Engineer: The target is an ABM domain-containing protein from Candidatus Tectomicrobia.

Target sequence: MLTFTAKLTIKAGYEDEFECIMRMAVPKVREEPGNHAYIFHRSTDNPRVFMFYEVYENEEAFTAHRAHLKEMGIDLRALLDGSPALEFYEKLL

Starting nanobody: QVQLVESGGGLVQTGGSLRLSCAASGRTSSVKFMGWFRQAPGKEREFVSSISWKTGITFYANSVKGRFTISRDNAKNTVYLQMNSLKAEDTAVYYCAAAVLPRIPGTPNELYVYWGQGTQVTVSS

Backbone model:
């Protein structure tokens, strides 16, 4: 299992558009065979900051997820302010 | 307030095509997405397709992908749904819907808050 959080800062003026896009996309991501969790969050302190909690079967499943976003026309580079911050975790219980 | 008016529904044979239109009026500057839902008799309303007003990113239900195409004309505040290779299962009332953000205080936390009256699409064999 590949478990991580992805913290994204969105360009000013695009944060609501990003939320709308991902509210449409999240159910599609959850249909991916190799996805085990995909939970979408918006920061309560900074409205430009979003976080995803993500679990994939393996690295191949995560590669398939990125291809799926591209197929849906979602280009994160166009909307991001900086690079995503990824933090990886091991499930303990 | 946003008002949505659908047109282009009708009766068509299996394998045929129809083009739906939805014109938006009123305070359209808050609209982020426009799209289509459908409801067959005795079934719950289901998502069909949507398009982002600003970026043009599109979404489709798996059942219509490859057969339906959503497009927009921002100058006319209008979205279109081109429906090809129609099947009996596509028979439904089709509703135009608009998603707005930021959420208006005191409203439900639902993405699509404005709806048209619907247009009937009937596909006969």
């Amino acid at each position: 299992m590949l478990t991580f959080t992805a913290k994204l800062t969105i360009k000013a003026g695009y944060e609501d558009e990003f939320e709308c896009i991902m509210r449409m996309a999240v159910p599609k991501v959850r249909e991916e065979p190799g996805n085990h969790a995909y939970i979408f969050h918006r920061s309560t302190d900074n409205p430009r900051v979003f976080m995803f909690y993500e679990v994939y079967e393996n690295e191949e499943a995560f590669t398939a997820h990125r291809a799926h976003l591209k197929e849906m026309g979602i280009d994160l580079r166009a909307l991001l302010d900086g690079s995503p911050a990824l933090e990886f975790y091991e499930k303990l219980l | 307030q946003v008002q949505l008016v659908e047109s282009g529904g009708g009766l068509v044979q299996t394998g045929g095509s129809l083009r739906l239109s939805c014109a938006a009026s009123g305070r359209t500057s808050s609209v982020k997405f426009m799209g289509w839902f459908r409801q067959a008799p005795g079934k719950e309303r289901e998502f069909v397709s949507s398009i982002s007003w600003k970026t043009g990113i599109t979404f489709y239900a798996n059942s219509v992908k490859g057969r339906f195409t959503i497009s927009r004309d921002n100058a006319k505040n209008t979205v279109y749904l081109q429906m090809n290779s129609l099947k009996a299962e596509d028979t439904a009332v089709y509703y135009c819907a608009a998603a707005v953000l930021p959420r208006i205080p005191g409203t439900p936390n639902e993405l699509y808050v404005y709806w048209g009256q619907g247009t009937q699409v009937t596909v006969s064999s």

Analyst: Every structure and binding effect here is a computer prediction, not a measurement.

Engineer: Take three binder mutations: F to L at position 33, L to R at 111 and Y to F at 112. All three old residues touch target M24, with F33 also meeting C20 and I21, and L111 meeting R23. What happens?

Analyst: Predicted affinity falls, so the starting design remains the parent. No reliable pose emerges. A charge beside the target's hydrophobic M24 may be costly.

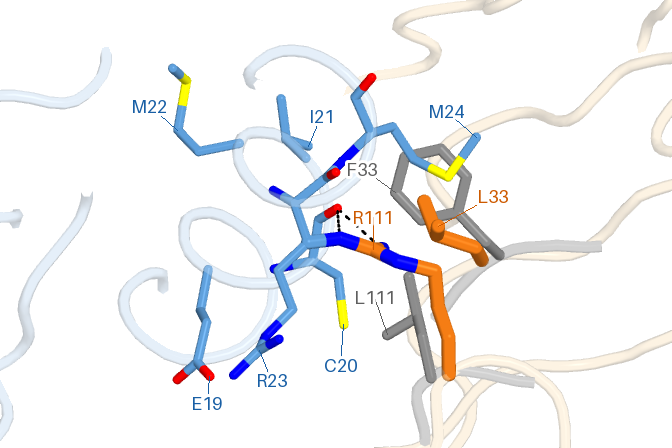
Binder L111 to R and F33 to L near target C20, R23 and M24, with old side chains gray, new ones orange and target residues blue. Dashes in these pictures mark polar contacts in a single prediction; the discussion ignores those that don't recur across predictions.

Engineer: What about T to V at position 55 and Y to W at 112? T55 hydrogen-bonds to target E17, and Y112 rests on target M24.

Analyst: This variant is predicted to bind more tightly and becomes the parent. V55 hydrogen-bonds to E17 through its backbone and adds target Y14, while W112 stays on M24. Extra nonpolar surface at either position could help.

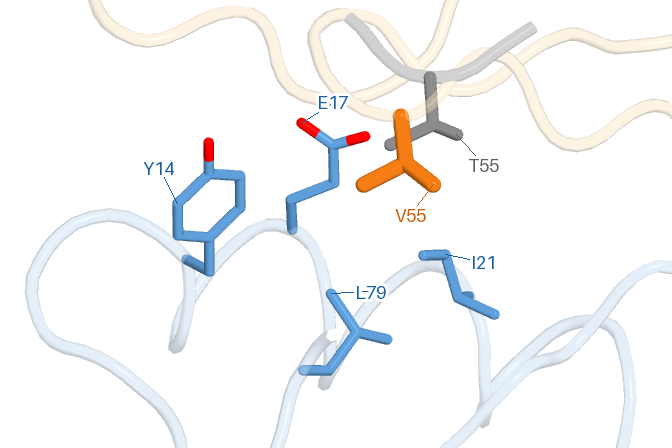
Binder T55 to V beside target Y14 and E17.

Engineer: And S to R at position 52 with L to Q at 101? S52 hydrogen-bonds to target E17 and touches I21; L101 lies across target D16, E19 and C20.

Analyst: A large predicted loss, with no dependable pose. Arginine may crowd the serine's site, and glutamine may suit C20 poorly.

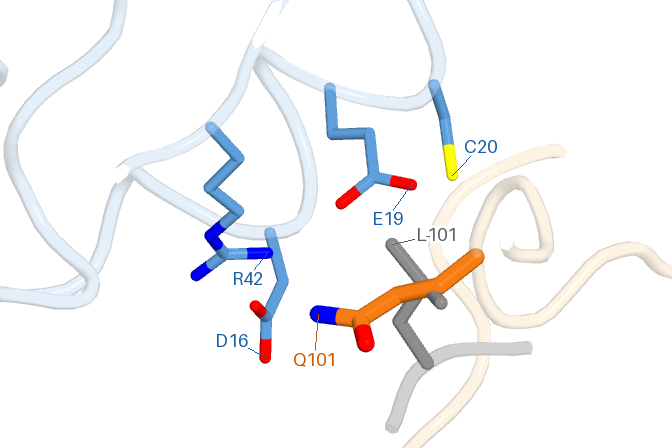
Binder L101 to Q, overlaid on the parent's pose, near target D16, E19 and C20.

Engineer: Suppose we change L to F at position 101 and L to R at 111. Both leucines touch target C20, and L111 also covers R23 and M24.

Analyst: Predicted binding is much weaker, and the binder's placement is uncertain. Added bulk or charge could disrupt packing around C20.

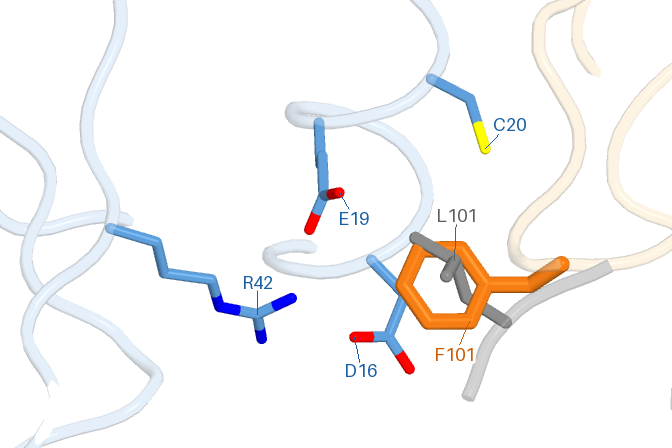
Binder L101 to F near target D16, E19 and C20.

Engineer: How about P to Y at position 102 and L to Y at 111? P102 grazes target D16, while L111 sits on target C20, R23 and M24.

Analyst: Predicted affinity falls sharply. Without a trustworthy pose, crowding by the rings is only a guess.

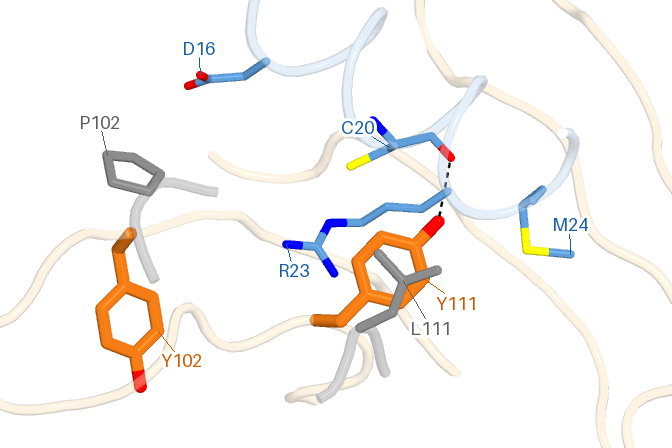
Binder L111 and P102, each to Y, near target D16, R23 and M24.

Engineer: What of K to Q at position 32 and F to E at 59? K32 contacts target D16, E17 and C20; F59 covers target M24, A25 and K28.

Analyst: A predicted gain, and both carry forward. Q32 hydrogen-bonds to E17's backbone, and E59 forms a salt bridge with K28. Binder N109 also gains a hydrogen bond to target R23's backbone. These polar links may outweigh lost packing on M24.

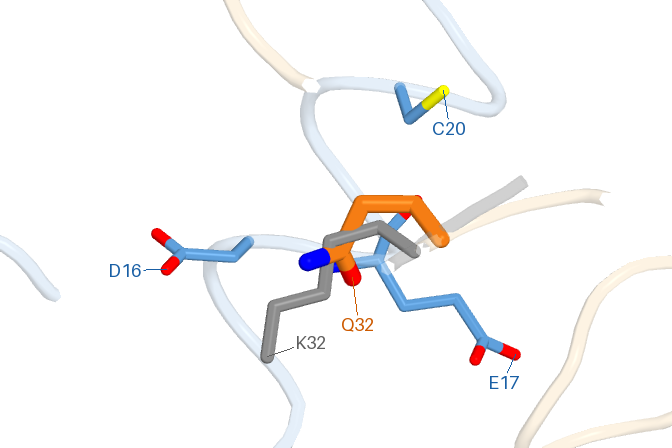
Binder K32 to Q beside target D16, E17 and C20.

Engineer: Consider T to Y at position 58 and N to L at 109. T58 brushes target M72, and N109 hydrogen-bonds to target R23.

Analyst: The pair is predicted to weaken binding. Y58 still hardly reaches M72, and L109 has no stable contact, suggesting that the lost hydrogen bonds matter.

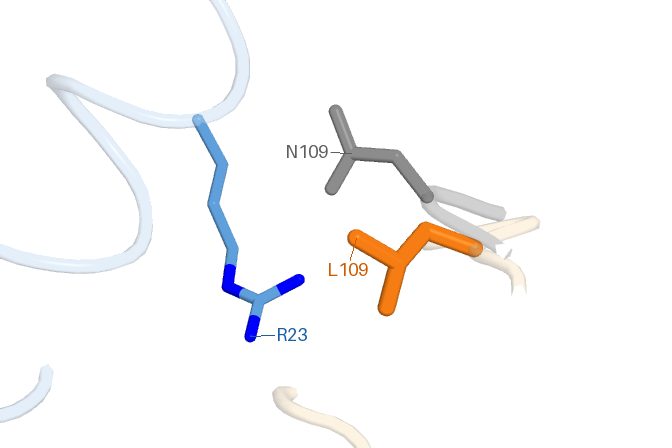
Binder N109 to L near target R23.

Engineer: What follows from S to Y at position 52 and L to S at 101? S52 bonds to target E17; L101 spans target D16, E19 and C20.

Analyst: The variant is predicted to bind far more weakly and finds no convincing pose. Tyrosine may be too big, while serine offers little hydrophobic surface.

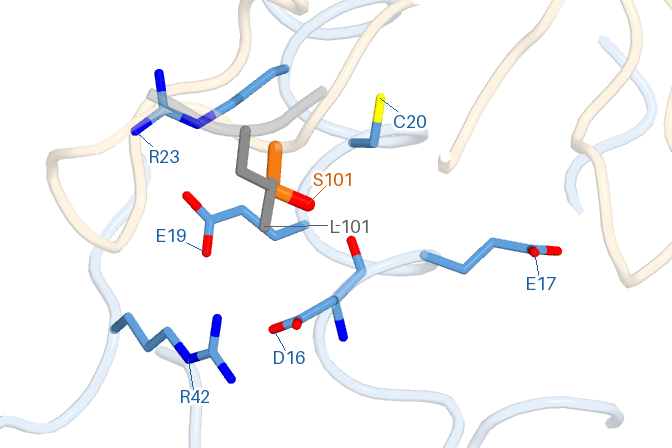
Binder L101 to S, overlaid on the parent's pose, near target D16, E19 and C20.

Engineer: And G to Y at position 56 with N to Y at 109? G56 skims target E17, and N109 hydrogen-bonds to target R23.

Analyst: Predicted affinity falls steeply. Y56 finds no steady partner, and Y109 leans on R23 without hydrogen bonds. Binder V55 loses its packing on E17, perhaps because replacing glycine strains the loop.

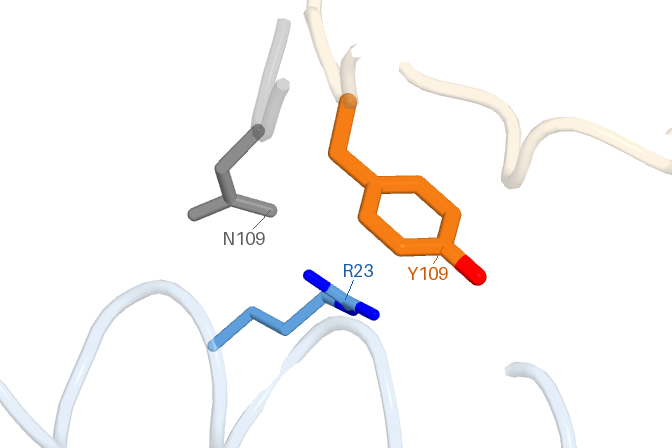
Binder N109 to Y near target R23, with the parent overlaid on the variant's pose.

Engineer: How do L to I at position 101 and N to R at 109 fare? The leucine touches target D16, E19 and C20, and the asparagine bonds to target R23.

Analyst: They bring a large predicted loss. I101 loses D16, and R109 holds no lasting contact, possibly because the two arginines repel.

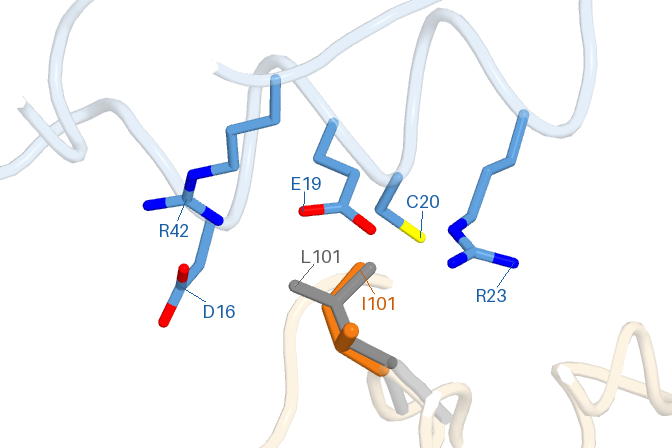
Binder L101 to I near target D16, E19 and C20.

Engineer: Take K to H at position 54, E to F at 59 and P to I at 105. K54 engages target G13, Y14 and E17, E59 pairs with target K28, and P105 grazes target R23.

Analyst: Predicted binding is weaker. H54 bonds to E17 but loses G13 and Y14. F59 trades the salt bridge for packing on target M24, A25 and K28, and I105 has no steady contact. Losing the lysine's reach is one plausible cost.

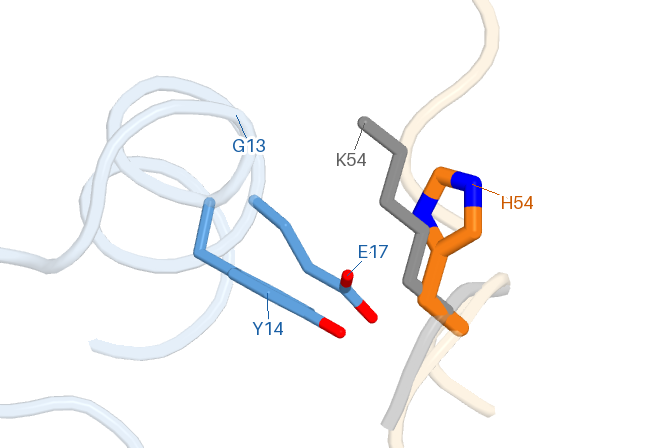
Binder K54 to H beside target G13, Y14 and E17.

Engineer: What about Q to E at position 32, S to W at 52 and T to L at 58? Q32 and S52 both hydrogen-bond to target E17; T58 brushes target M72.

Analyst: These are predicted to weaken binding greatly, leaving the pose unresolved. Acidic target D16 and E17 may repel glutamate, and tryptophan may not fit.

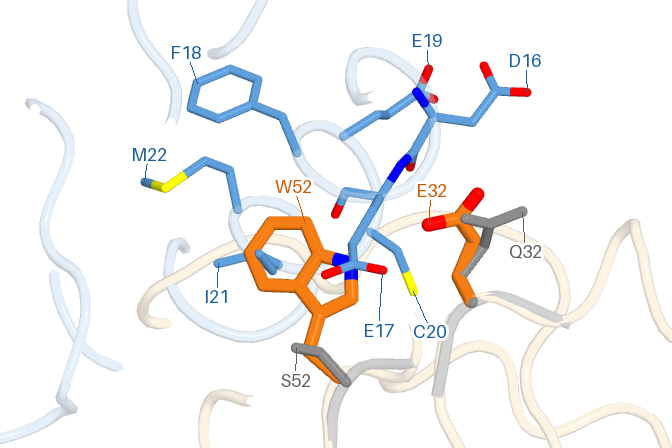
Binder Q32 to E and S52 to W, overlaid on the parent's pose, near target D16, E17 and I21.

Engineer: And F to L at position 33, E to F at 59 and L to P at 101? F33 touches target C20, I21 and M24, E59 pairs with target K28, and L101 meets target D16, E19 and C20.

Analyst: Predicted affinity rises, making this the parent. L33 keeps C20 and M24, P101 keeps D16 and C20, and F59 spreads over I21, M24, A25 and K28. Binder F47 regains M24. The hydrophobic surfaces may fit better together, though no single mutation can take the credit.

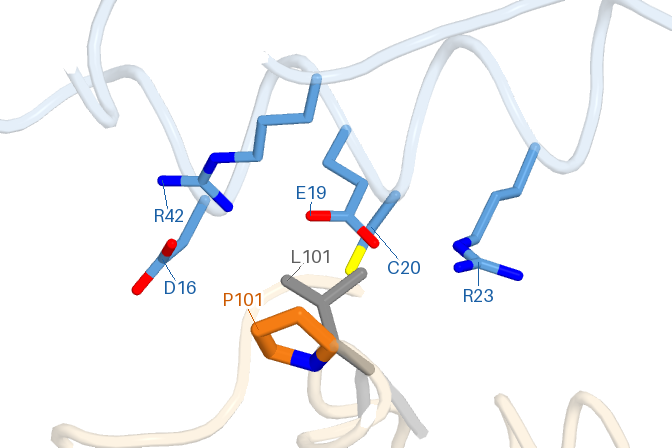
Binder L101 to P near target D16, E19 and C20.

Engineer: Suppose we change L back to F at position 33, with P to G at 102. L33 touches target C20 and M24, and P102 now rests on target R23.

Analyst: Predicted binding is far weaker. F33 adds target I21, but G102 leaves R23 and only skims target D16 and E19. Glycine may loosen the loop, or the ring may no longer suit its neighbors.

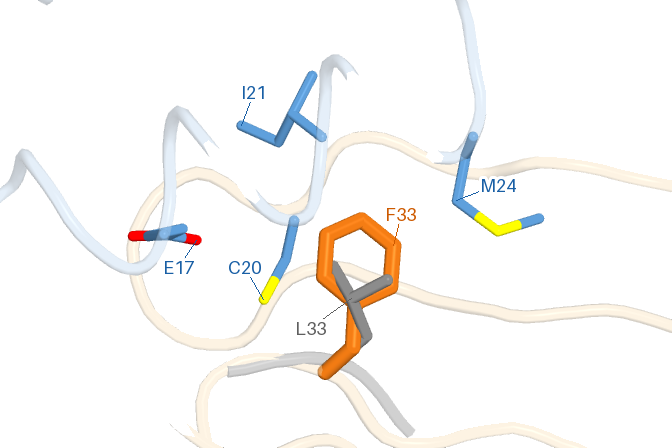
Binder L33 to F near target C20, I21 and M24.

Engineer: What of G to V at position 56, F to L at 59 and P to F at 101? G56 grazes target E17, F59 covers target I21, M24, A25 and K28, and P101 meets target D16 and C20.

Analyst: A large predicted loss. V56 remains peripheral, L59 touches only target M24 and M72, and F101 exchanges C20 for target E19. Binder L33 also loses M24, so thinner hydrophobic coverage is a likely cause.

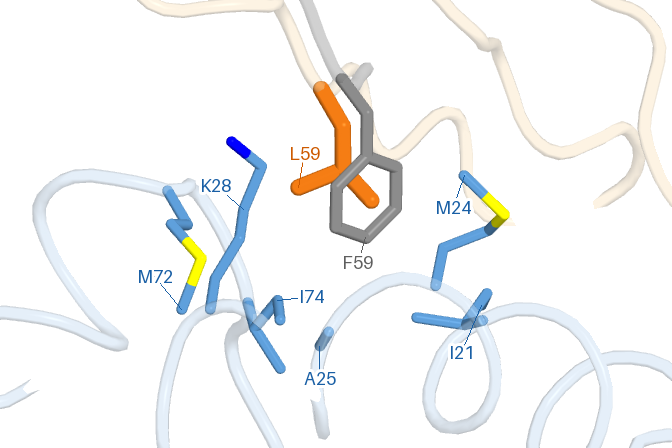
Binder F59 to L near target I21, M24, A25, K28 and M72.

Engineer: How about P to K at position 102 and N to T at 109? P102 lies against target R23, which N109 now only brushes.

Analyst: Predicted affinity is essentially unchanged, so the parent stays. K102 has no steady contact, while T109 hydrogen-bonds to R23. The effects may cancel.

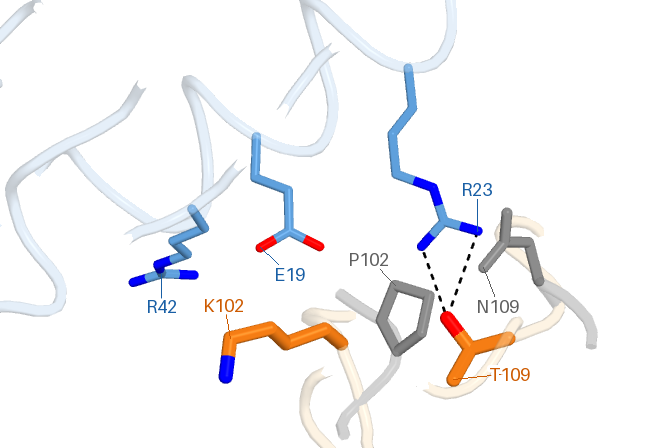
Binder P102 to K and N109 to T near target E19 and R23.

Engineer: And L to F at position 33 with I to M at 57? L33 contacts target C20 and M24; I57 contacts target I21, G73 and I74.

Analyst: This variant is predicted to bind much more weakly. F33 adds I21, and M57 exchanges G73 for target D75 and L79, but binder F59 loses target I21 and A25. Both returns to F33 accompany large predicted losses, hinting that leucine suits this parent, though neither isolates it.

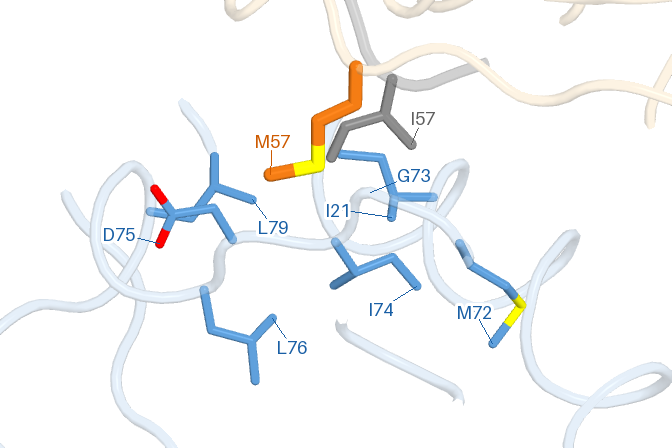
Binder I57 to M near target I21, I74, D75 and L79.

Engineer: Consider S to T at position 52, F to Y at 59 and N to D at 109. S52 hydrogen-bonds to target E17, F59 covers target I21, M24, A25 and K28, and N109 grazes target R23.

Analyst: Predicted affinity falls sharply. T52 touches E17 and I21 without the hydrogen bond, Y59 keeps only M24, and D109 has no stable partner. Even an added methyl or hydroxyl may upset this fit.

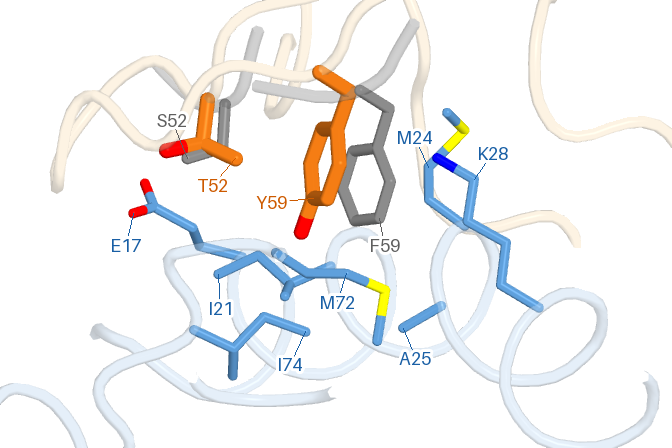
Binder F59 to Y and S52 to T near target E17, I21 and M24.

Engineer: Which design comes out best overall?

Analyst: The one carrying Q32, L33, V55, P101 and W112, with position 59 back at F. It is predicted, with a confident interface, to bind far more tightly than the start.

Its sequence: QVQLVESGGGLVQTGGSLRLSCAASGRTSSVQLMGWFRQAPGKEREFVSSISWKVGITFYANSVKGRFTISRDNAKNTVYLQMNSLKAEDTAVYYCAAAVPPRIPGTPNELWVYWGQGTQVTVSS

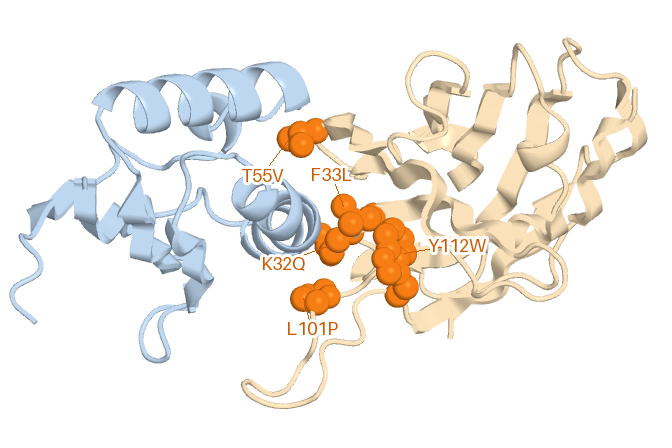
The final complex, with the target pale blue, the binder pale orange and side chains that differ from the start as orange spheres.

Engineer: What does this target want from a binder?

Analyst: The predictions favor hydrophobic cover over target C20, I21, M24 and A25, supplied by aliphatic binder residues L33, I57 and L111, aromatic F47, F59 and W112, and compact P101. Glutamate at 59 can also serve, pairing with target K28.

Around target E17, they favor hydrogen bonds from a neutral Q32, a small S52 and the binder backbone at 53 to 55, with the long K54 and nonpolar V55 against target Y14.

They disfavor variants that enlarge binder S52 or G56, put arginine or tyrosine at 111, or put glutamine, serine or phenylalanine at 101. Because the mutations come in groups, each preference remains an inference.